Biochemist: The target is a DUF7736 domain-containing protein from Alphaproteobacteria: MAETHEFPTLEVATAMTGIALCSTSISRMHEIATVLAGHDVWTHELGHRETMDAIGAHARIGLPDMPTRHEAEANWKAAAEKATSAYGDTVTVTRGTMQRSADPVSTLAGMMNKPAA

The starting antibody Fv is: VH: QVQLVESGGGLIQPGGSLRLSCAVSGFTLSEYYITWVRQAPGKGLEWVSVILKNYLILYADSVVGRFTISRDNSKNTLYLQMNSLRAEDTAVYYCASSHPERKYFFYLDYWGQGTLVTVSS VL: DIQMTQSPSTLSASVGDRVTITCRASQSGEKYSAWYQQKPGKAPKLLIYDATTLGSGVPSRFSGSGSGTEFTLTISSLQPDDFATYYCQQLGPNRDPTFGQGTKVDIK

Predicted starting complex, target first:
């Protein structure tokens, strides 16, 4: 049987869209992102658009009725209602199977811009 | 020139609520990461929350469900609504930011002066 | 979780002394660390980031070194302006940026 986890629907939707649809903790976001991806997600990667977009796209295969980022940006309350209407207050998530495409240290290096000395 | 100015600290009883403000100048609030860090009297620094520029808001486990960030872009001001306050929330609260050109949220180049919150019977 | 310990917690030193402060983490694999200086009644100031890079306007008597689980801040010749508390910060997998407990540098 595939490994499954149960999470608050709005926290999963927040991870998938990158838009705050609810209050969540950084440790919970690490946990959800790790399950959605199927590999560890580091702190800085939670703010790395390409990493989180790839995780969201992967998770959408199993959760196709979640709001899109565009919907969440346009109206976060309507996006939250879409998520809970589709999946209820809690949702069962199957652990993802992504292969990590970039080393998390090199992702961090790409995010770092040194200020002029 | 980047400046961050906190206000709204004071004395409150346990279970009470308080709203802090962080007025920002020198960059547009919606485009950058803002972090709240607190420091209990005589103690070290503790990360509280961050707002990422994609409107993703993350909280420390110790405050999630009790503290809420909101913002008013017309005033370039971030708010920290603190509910169900406890004695352990007593601290100086700072808002802080990385340099506007950086693409991360953890090295904090700019800090406000801090505002003291005291939670005491 | 990364557990960070600074040593020493307090030190006494004289102007002109070489001062070394150590920050150890419980997990290896992170090279990203920072040091902050805080004077009484003031907000912290970023001194060093990425283990070795000086922040803007930071005097060259400050230096950082280390990788993995151990990072150091060194003040080569202590000046009156350097009496303060110093905090390390490290990025770690699966947790928020964590600060060390601080090292107070006092006048001997």

How does it sit?

Structural biologist: Numbering is sequential along each chain; H: and L: mark heavy and light, and unprefixed residues are the target's. CDR-H2 runs along A20 and S23 to I26, pairing backbones, while CDR-H3 and the light chain cover W42 to H44, L108 and M112. All structures and outcomes here come from computer prediction, with no assay behind them.

Biochemist: What does H:L56->V + H:F105->Y do? The leucine grazes T14, G18, A20 and L46; the phenylalanine rests on T43.

Structural biologist: Computed binding goes down. The valine meets G18 and the tyrosine hydrogen-bonds to T43's backbone, but other aromatics lose contact with L108 and M112, which may outweigh that bond.

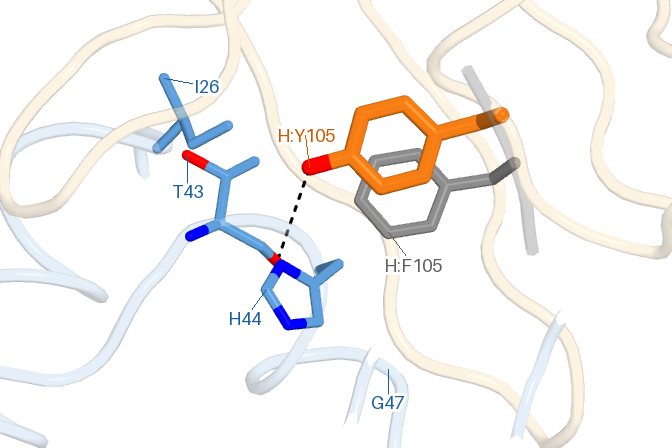
H:F105->Y near I26, T43, H44 and G47, with the old side chain gray, the new orange and the target blue. Each close-up shows one of several predicted models, with close polar atoms joined by dashes; the text follows the consensus of the predictions, so the two can differ.

Biochemist: And H:F106->Y + L:E30->L + L:R95->L? The originals touch L108 and M112, W42, and T43, respectively.

Structural biologist: The prediction hardly moves. H:Y106 and L:L30 make no lasting contact, while L:L95 keeps the T43 bond, which needs only its backbone.

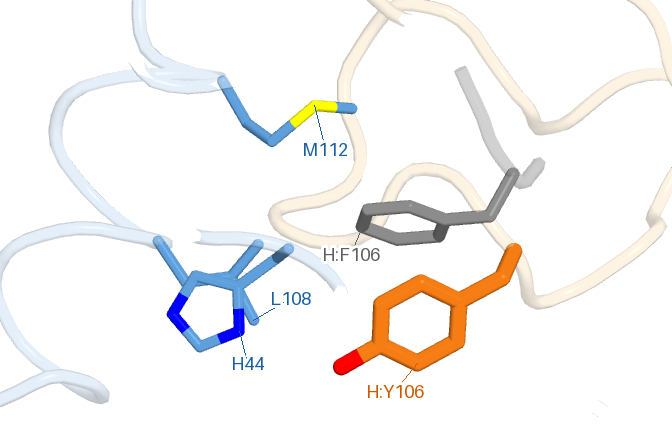
H:F106->Y with H44, L108 and M112.

Biochemist: H:L58 lies against I26 and M29. What about H:L58->F?

Structural biologist: That is a predicted loss. The ring keeps both neighbors and adds L46, so shape probably matters more here than extra hydrophobic surface.

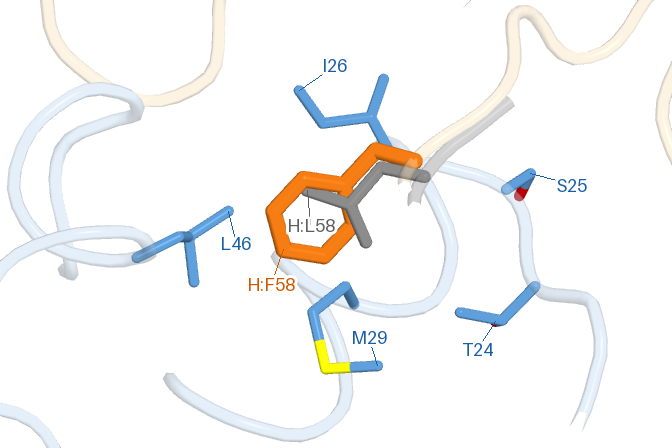
H:L58->F with I26, M29 and L46.

Biochemist: Take H:L52->P + H:L58->V, where H:L52 brushes L46 and G47.

Structural biologist: This mutant is expected to be a far weaker binder. It has no reliable placement on the target, so contacts cannot explain why.

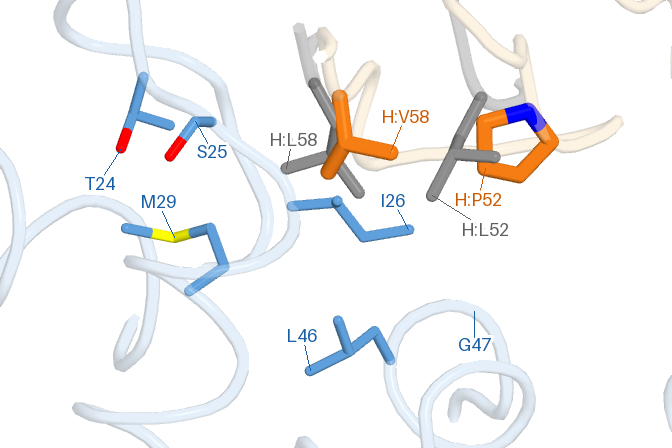
H:L52->P + H:L58->V with I26, M29, L46 and G47.

Biochemist: H:N54 touches and hydrogen-bonds to R49. How does H:N54->G fare?

Structural biologist: It is level by the score. The R49 bond and several M112 contacts go, while contacts with L46, L108 and D40 appear, perhaps compensating.

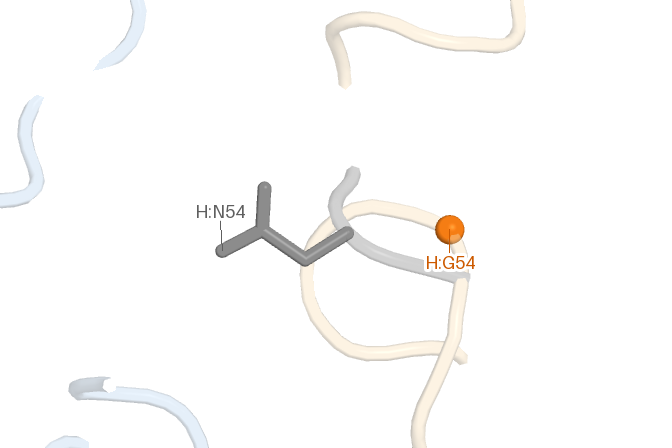
H:N54->G, with the old binder laid onto the new pose and no target residue close enough to draw.

Biochemist: What about H:L58->F + H:R102->M + L:Y32->H? The arginine has no regular partner; the tyrosine covers L108 and M112.

Structural biologist: The combination is computed to be unfavorable. H:F58 again adds L46, H:M102 skims M112 and N113, and L:H32 shifts to W42 and V105. H:F58 alone is already a predicted loss, so the others may not be responsible.

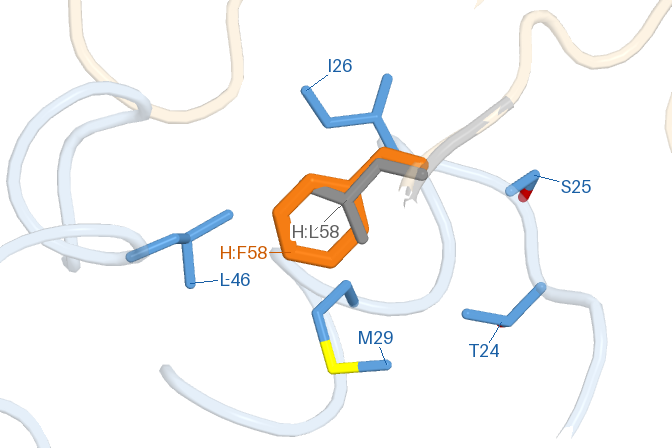
H:L58->F amid T24, I26, M29 and L46.

Biochemist: And H:L58->F + L:Y32->N, replacing that same leucine and tyrosine?

Structural biologist: Computed binding goes down. The docking is too uncertain to read contacts from.

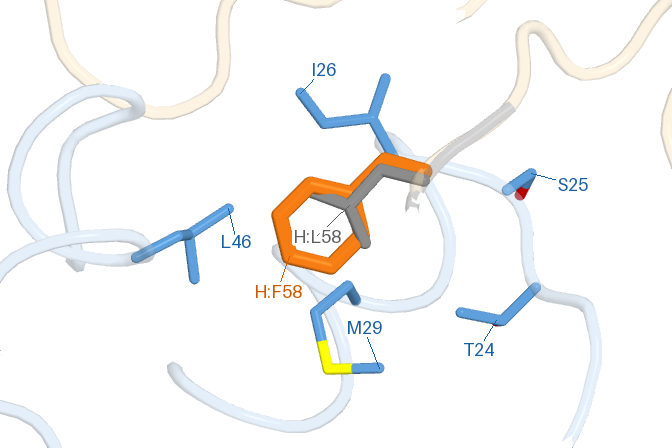
H:L58->F beside S25, I26, M29 and L46.

Biochemist: H:Y55 pairs its backbone with A20. What happens with H:Y55->G?

Structural biologist: It gives a predicted gain and becomes the parent sequence. The glycine holds no steady contact, but H:L52 settles against L46 and G47, and H:N54 bonds to L46's backbone. Glycine's flexibility may let the loop seat better.

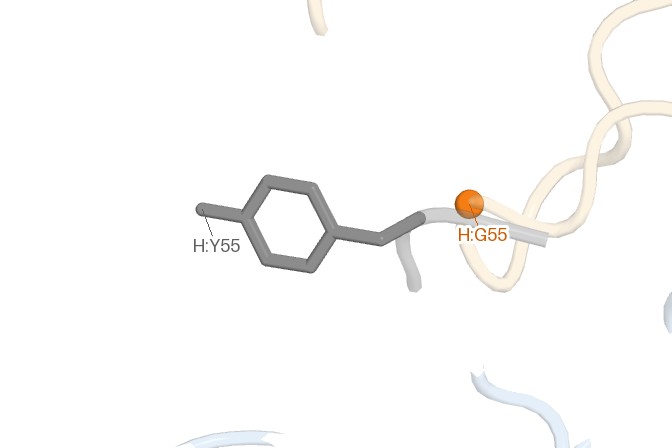
H:Y55->G, with no target residue close enough to draw.

Biochemist: In this parent, L:N94 hydrogen-bonds to T34 and D40. What about L:N94->F?

Structural biologist: The predicted loss is large. Phenylalanine only grazes H30 and has no polar side-chain group to replace those bonds, the likely cause.

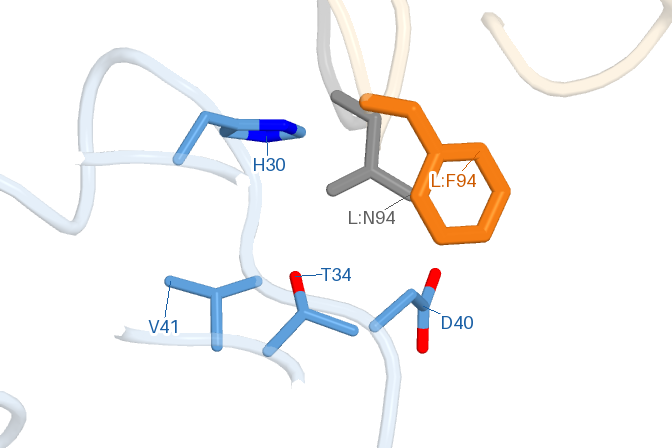
L:N94->F with H30, T34, D40 and V41.

Biochemist: Consider H:Y59->N + L:D96->Y. H:Y59 pairs backbones with T24 and I26, and L:D96 touches I26.

Structural biologist: That mutant is far inferior by the score. H:N59 keeps the pairing and adds bonds to S23 and T24, while L:Y96 still meets I26. The contacts leave the drop unexplained.

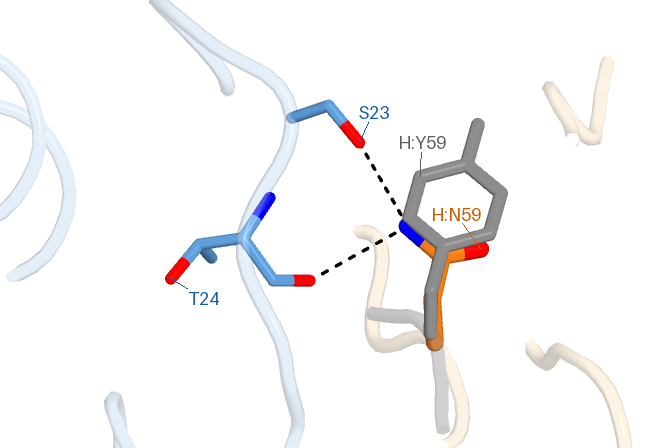
H:Y59->N with S23 and T24.

Biochemist: H:L58 now contacts T24, I26 and M29. How about its isomer, H:L58->I?

Structural biologist: Computed binding goes down sharply. Isoleucine keeps I26 but trades T24 and M29 for L46. Branching nearer the backbone probably fits poorly; like the phenylalanine result, this suggests a site selective for leucine's shape.

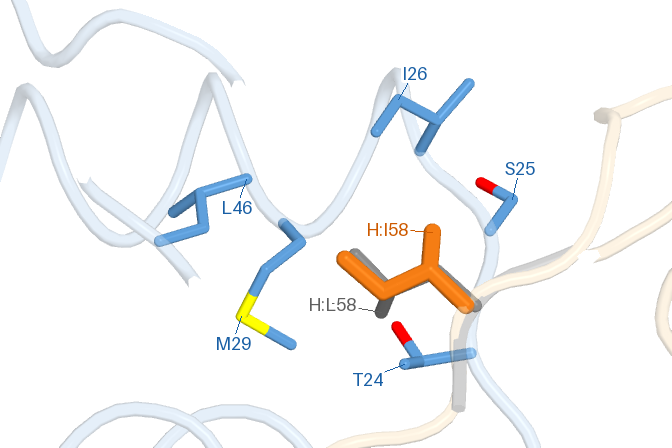
H:L58->I with T24, I26, M29 and L46.

Biochemist: H:L56 lightly touches T14, G18 to A20, M29 and L46. What does H:L56->Q do?

Structural biologist: It is computed to be strongly unfavorable. Glutamine brushes most of those residues, and H:N54 leaves G47. A polar amide likely suits this largely nonpolar pocket badly.

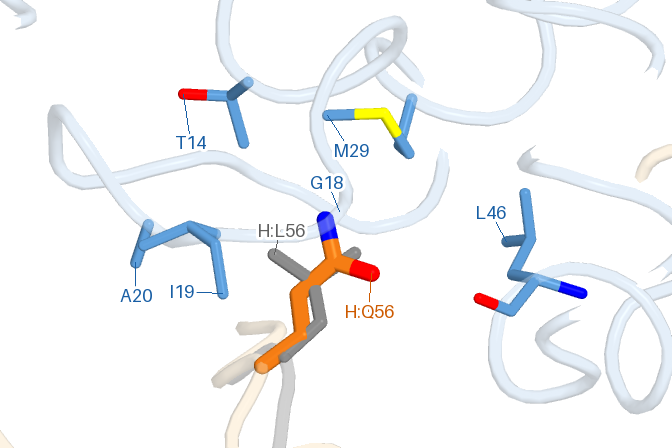
H:L56->Q with T14, G18, M29 and L46.

Biochemist: And H:L56->W + L:Y32->R, with the tyrosine currently on V105 and L108?

Structural biologist: We would expect a much weaker binder. Tryptophan presses against T14, G18, M29 and L46 and bonds to G18's backbone, while arginine moves to W42. Either excess bulk or a charge replacing hydrophobic packing could be responsible.

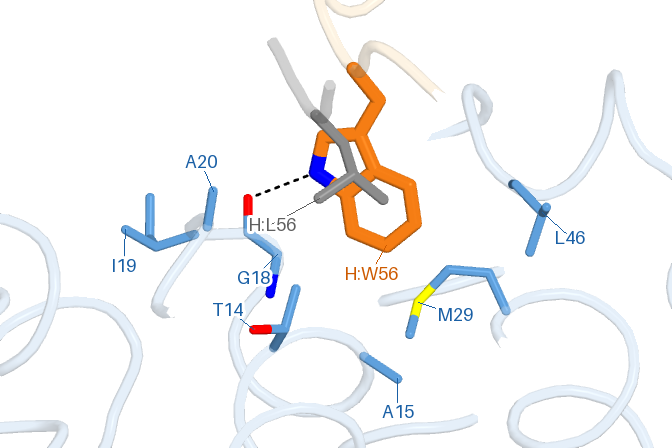
H:L56->W with T14, G18, M29 and L46.

Biochemist: What about H:N54->Y + H:L56->M + L:Y32->F? Besides that leucine and tyrosine, it replaces the asparagine touching G47 and bonding to L46.

Structural biologist: Computed binding goes up, making this the parent sequence. H:Y54 keeps both contacts and adds G18. H:M56 nestles against T14, G18 and M29, pairing backbones with G18. L:F32 spreads over W42, H44, P104, V105 and L108. Flexible methionine and the rings plausibly fit these nonpolar surfaces better, though no swap is isolated.

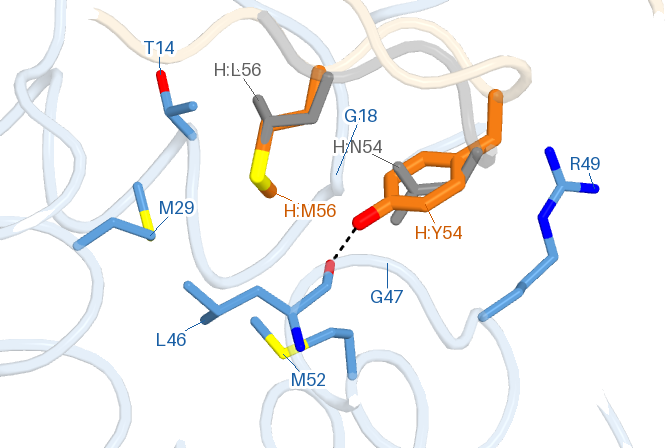
H:N54->Y + H:L56->M with T14, G18, M29, L46 and G47.

Biochemist: Take L:G29->D + L:G92->D. The first glycine skims W42; the second's backbone bonds to T43.

Structural biologist: The pair is inferior by the score. L:D29 finds no stable partner and L:D92 keeps the bond, but neighbors lose W42, D40 and T34. The aspartates may unsettle these loops.

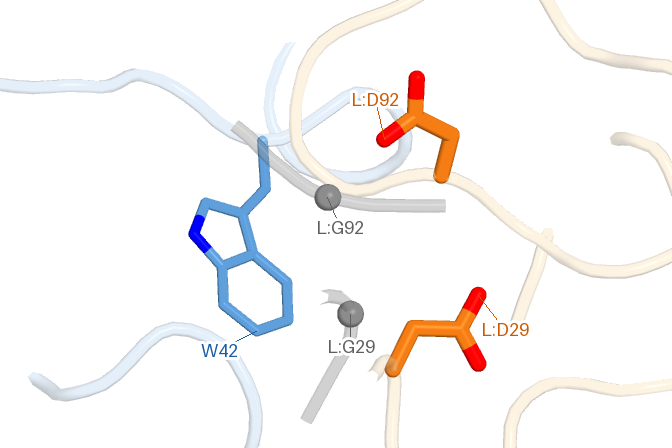
L:G29->D + L:G92->D with W42.

Biochemist: And H:Y33->H + H:F105->W? The tyrosine grazes G47 and M111; the phenylalanine sits on T43 and G47.

Structural biologist: That brings a large predicted gain and a new parent sequence. H:H33 has no persistent contact. H:W105 spans T43, H44 and G47 and hydrogen-bonds to H44's backbone, while nearby loop residues engage M111 and K114. The indole's breadth and NH group may explain it, but the histidine could contribute.

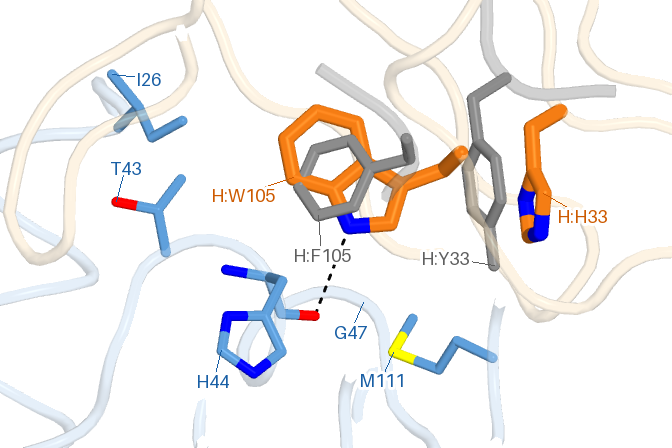
H:Y33->H + H:F105->W with T43, H44, G47 and M111.

Biochemist: Which design comes out best overall?

Structural biologist: That last mutant, far superior to the start by the score, with a confidently modelled interface. It carries H:Y33->H + H:N54->Y + H:Y55->G + H:L56->M + H:F105->W + L:Y32->F.

Its sequence is: VH: QVQLVESGGGLIQPGGSLRLSCAVSGFTLSEYHITWVRQAPGKGLEWVSVILKYGMILYADSVVGRFTISRDNSKNTLYLQMNSLRAEDTAVYYCASSHPERKYWFYLDYWGQGTLVTVSS VL: DIQMTQSPSTLSASVGDRVTITCRASQSGEKFSAWYQQKPGKAPKLLIYDATTLGSGVPSRFSGSGSGTEFTLTISSLQPDDFATYYCQQLGPNRDPTFGQGTKVDIK

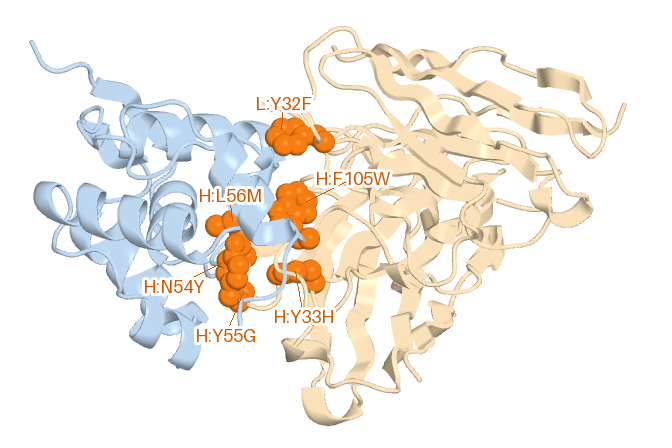
The final complex, target pale blue and binder pale orange, with side chains that differ from the start as orange spheres.

Biochemist: So what does this target want from a binder?

Structural biologist: The predictions favor a CDR-H2 that pairs backbones with G18, A20, T24 and I26, with glycine at H:55 and leucine at H:58 against I26 and M29. They also favor an amide at L:94. With credit shared among swaps, they support methionine at H:56, tyrosine at H:54 over G47, tryptophan at H:105 along T43 to G47, and phenylalanine at L:32 on W42, H44 and L108.

They argue against phenylalanine or isoleucine at H:58, glutamine at H:56 and phenylalanine at L:94. Less certainly, avoid valine or tryptophan at H:56, polar replacements at L:32, and aspartates together at L:29 and L:92. Extra contacts alone do not ensure a predicted gain.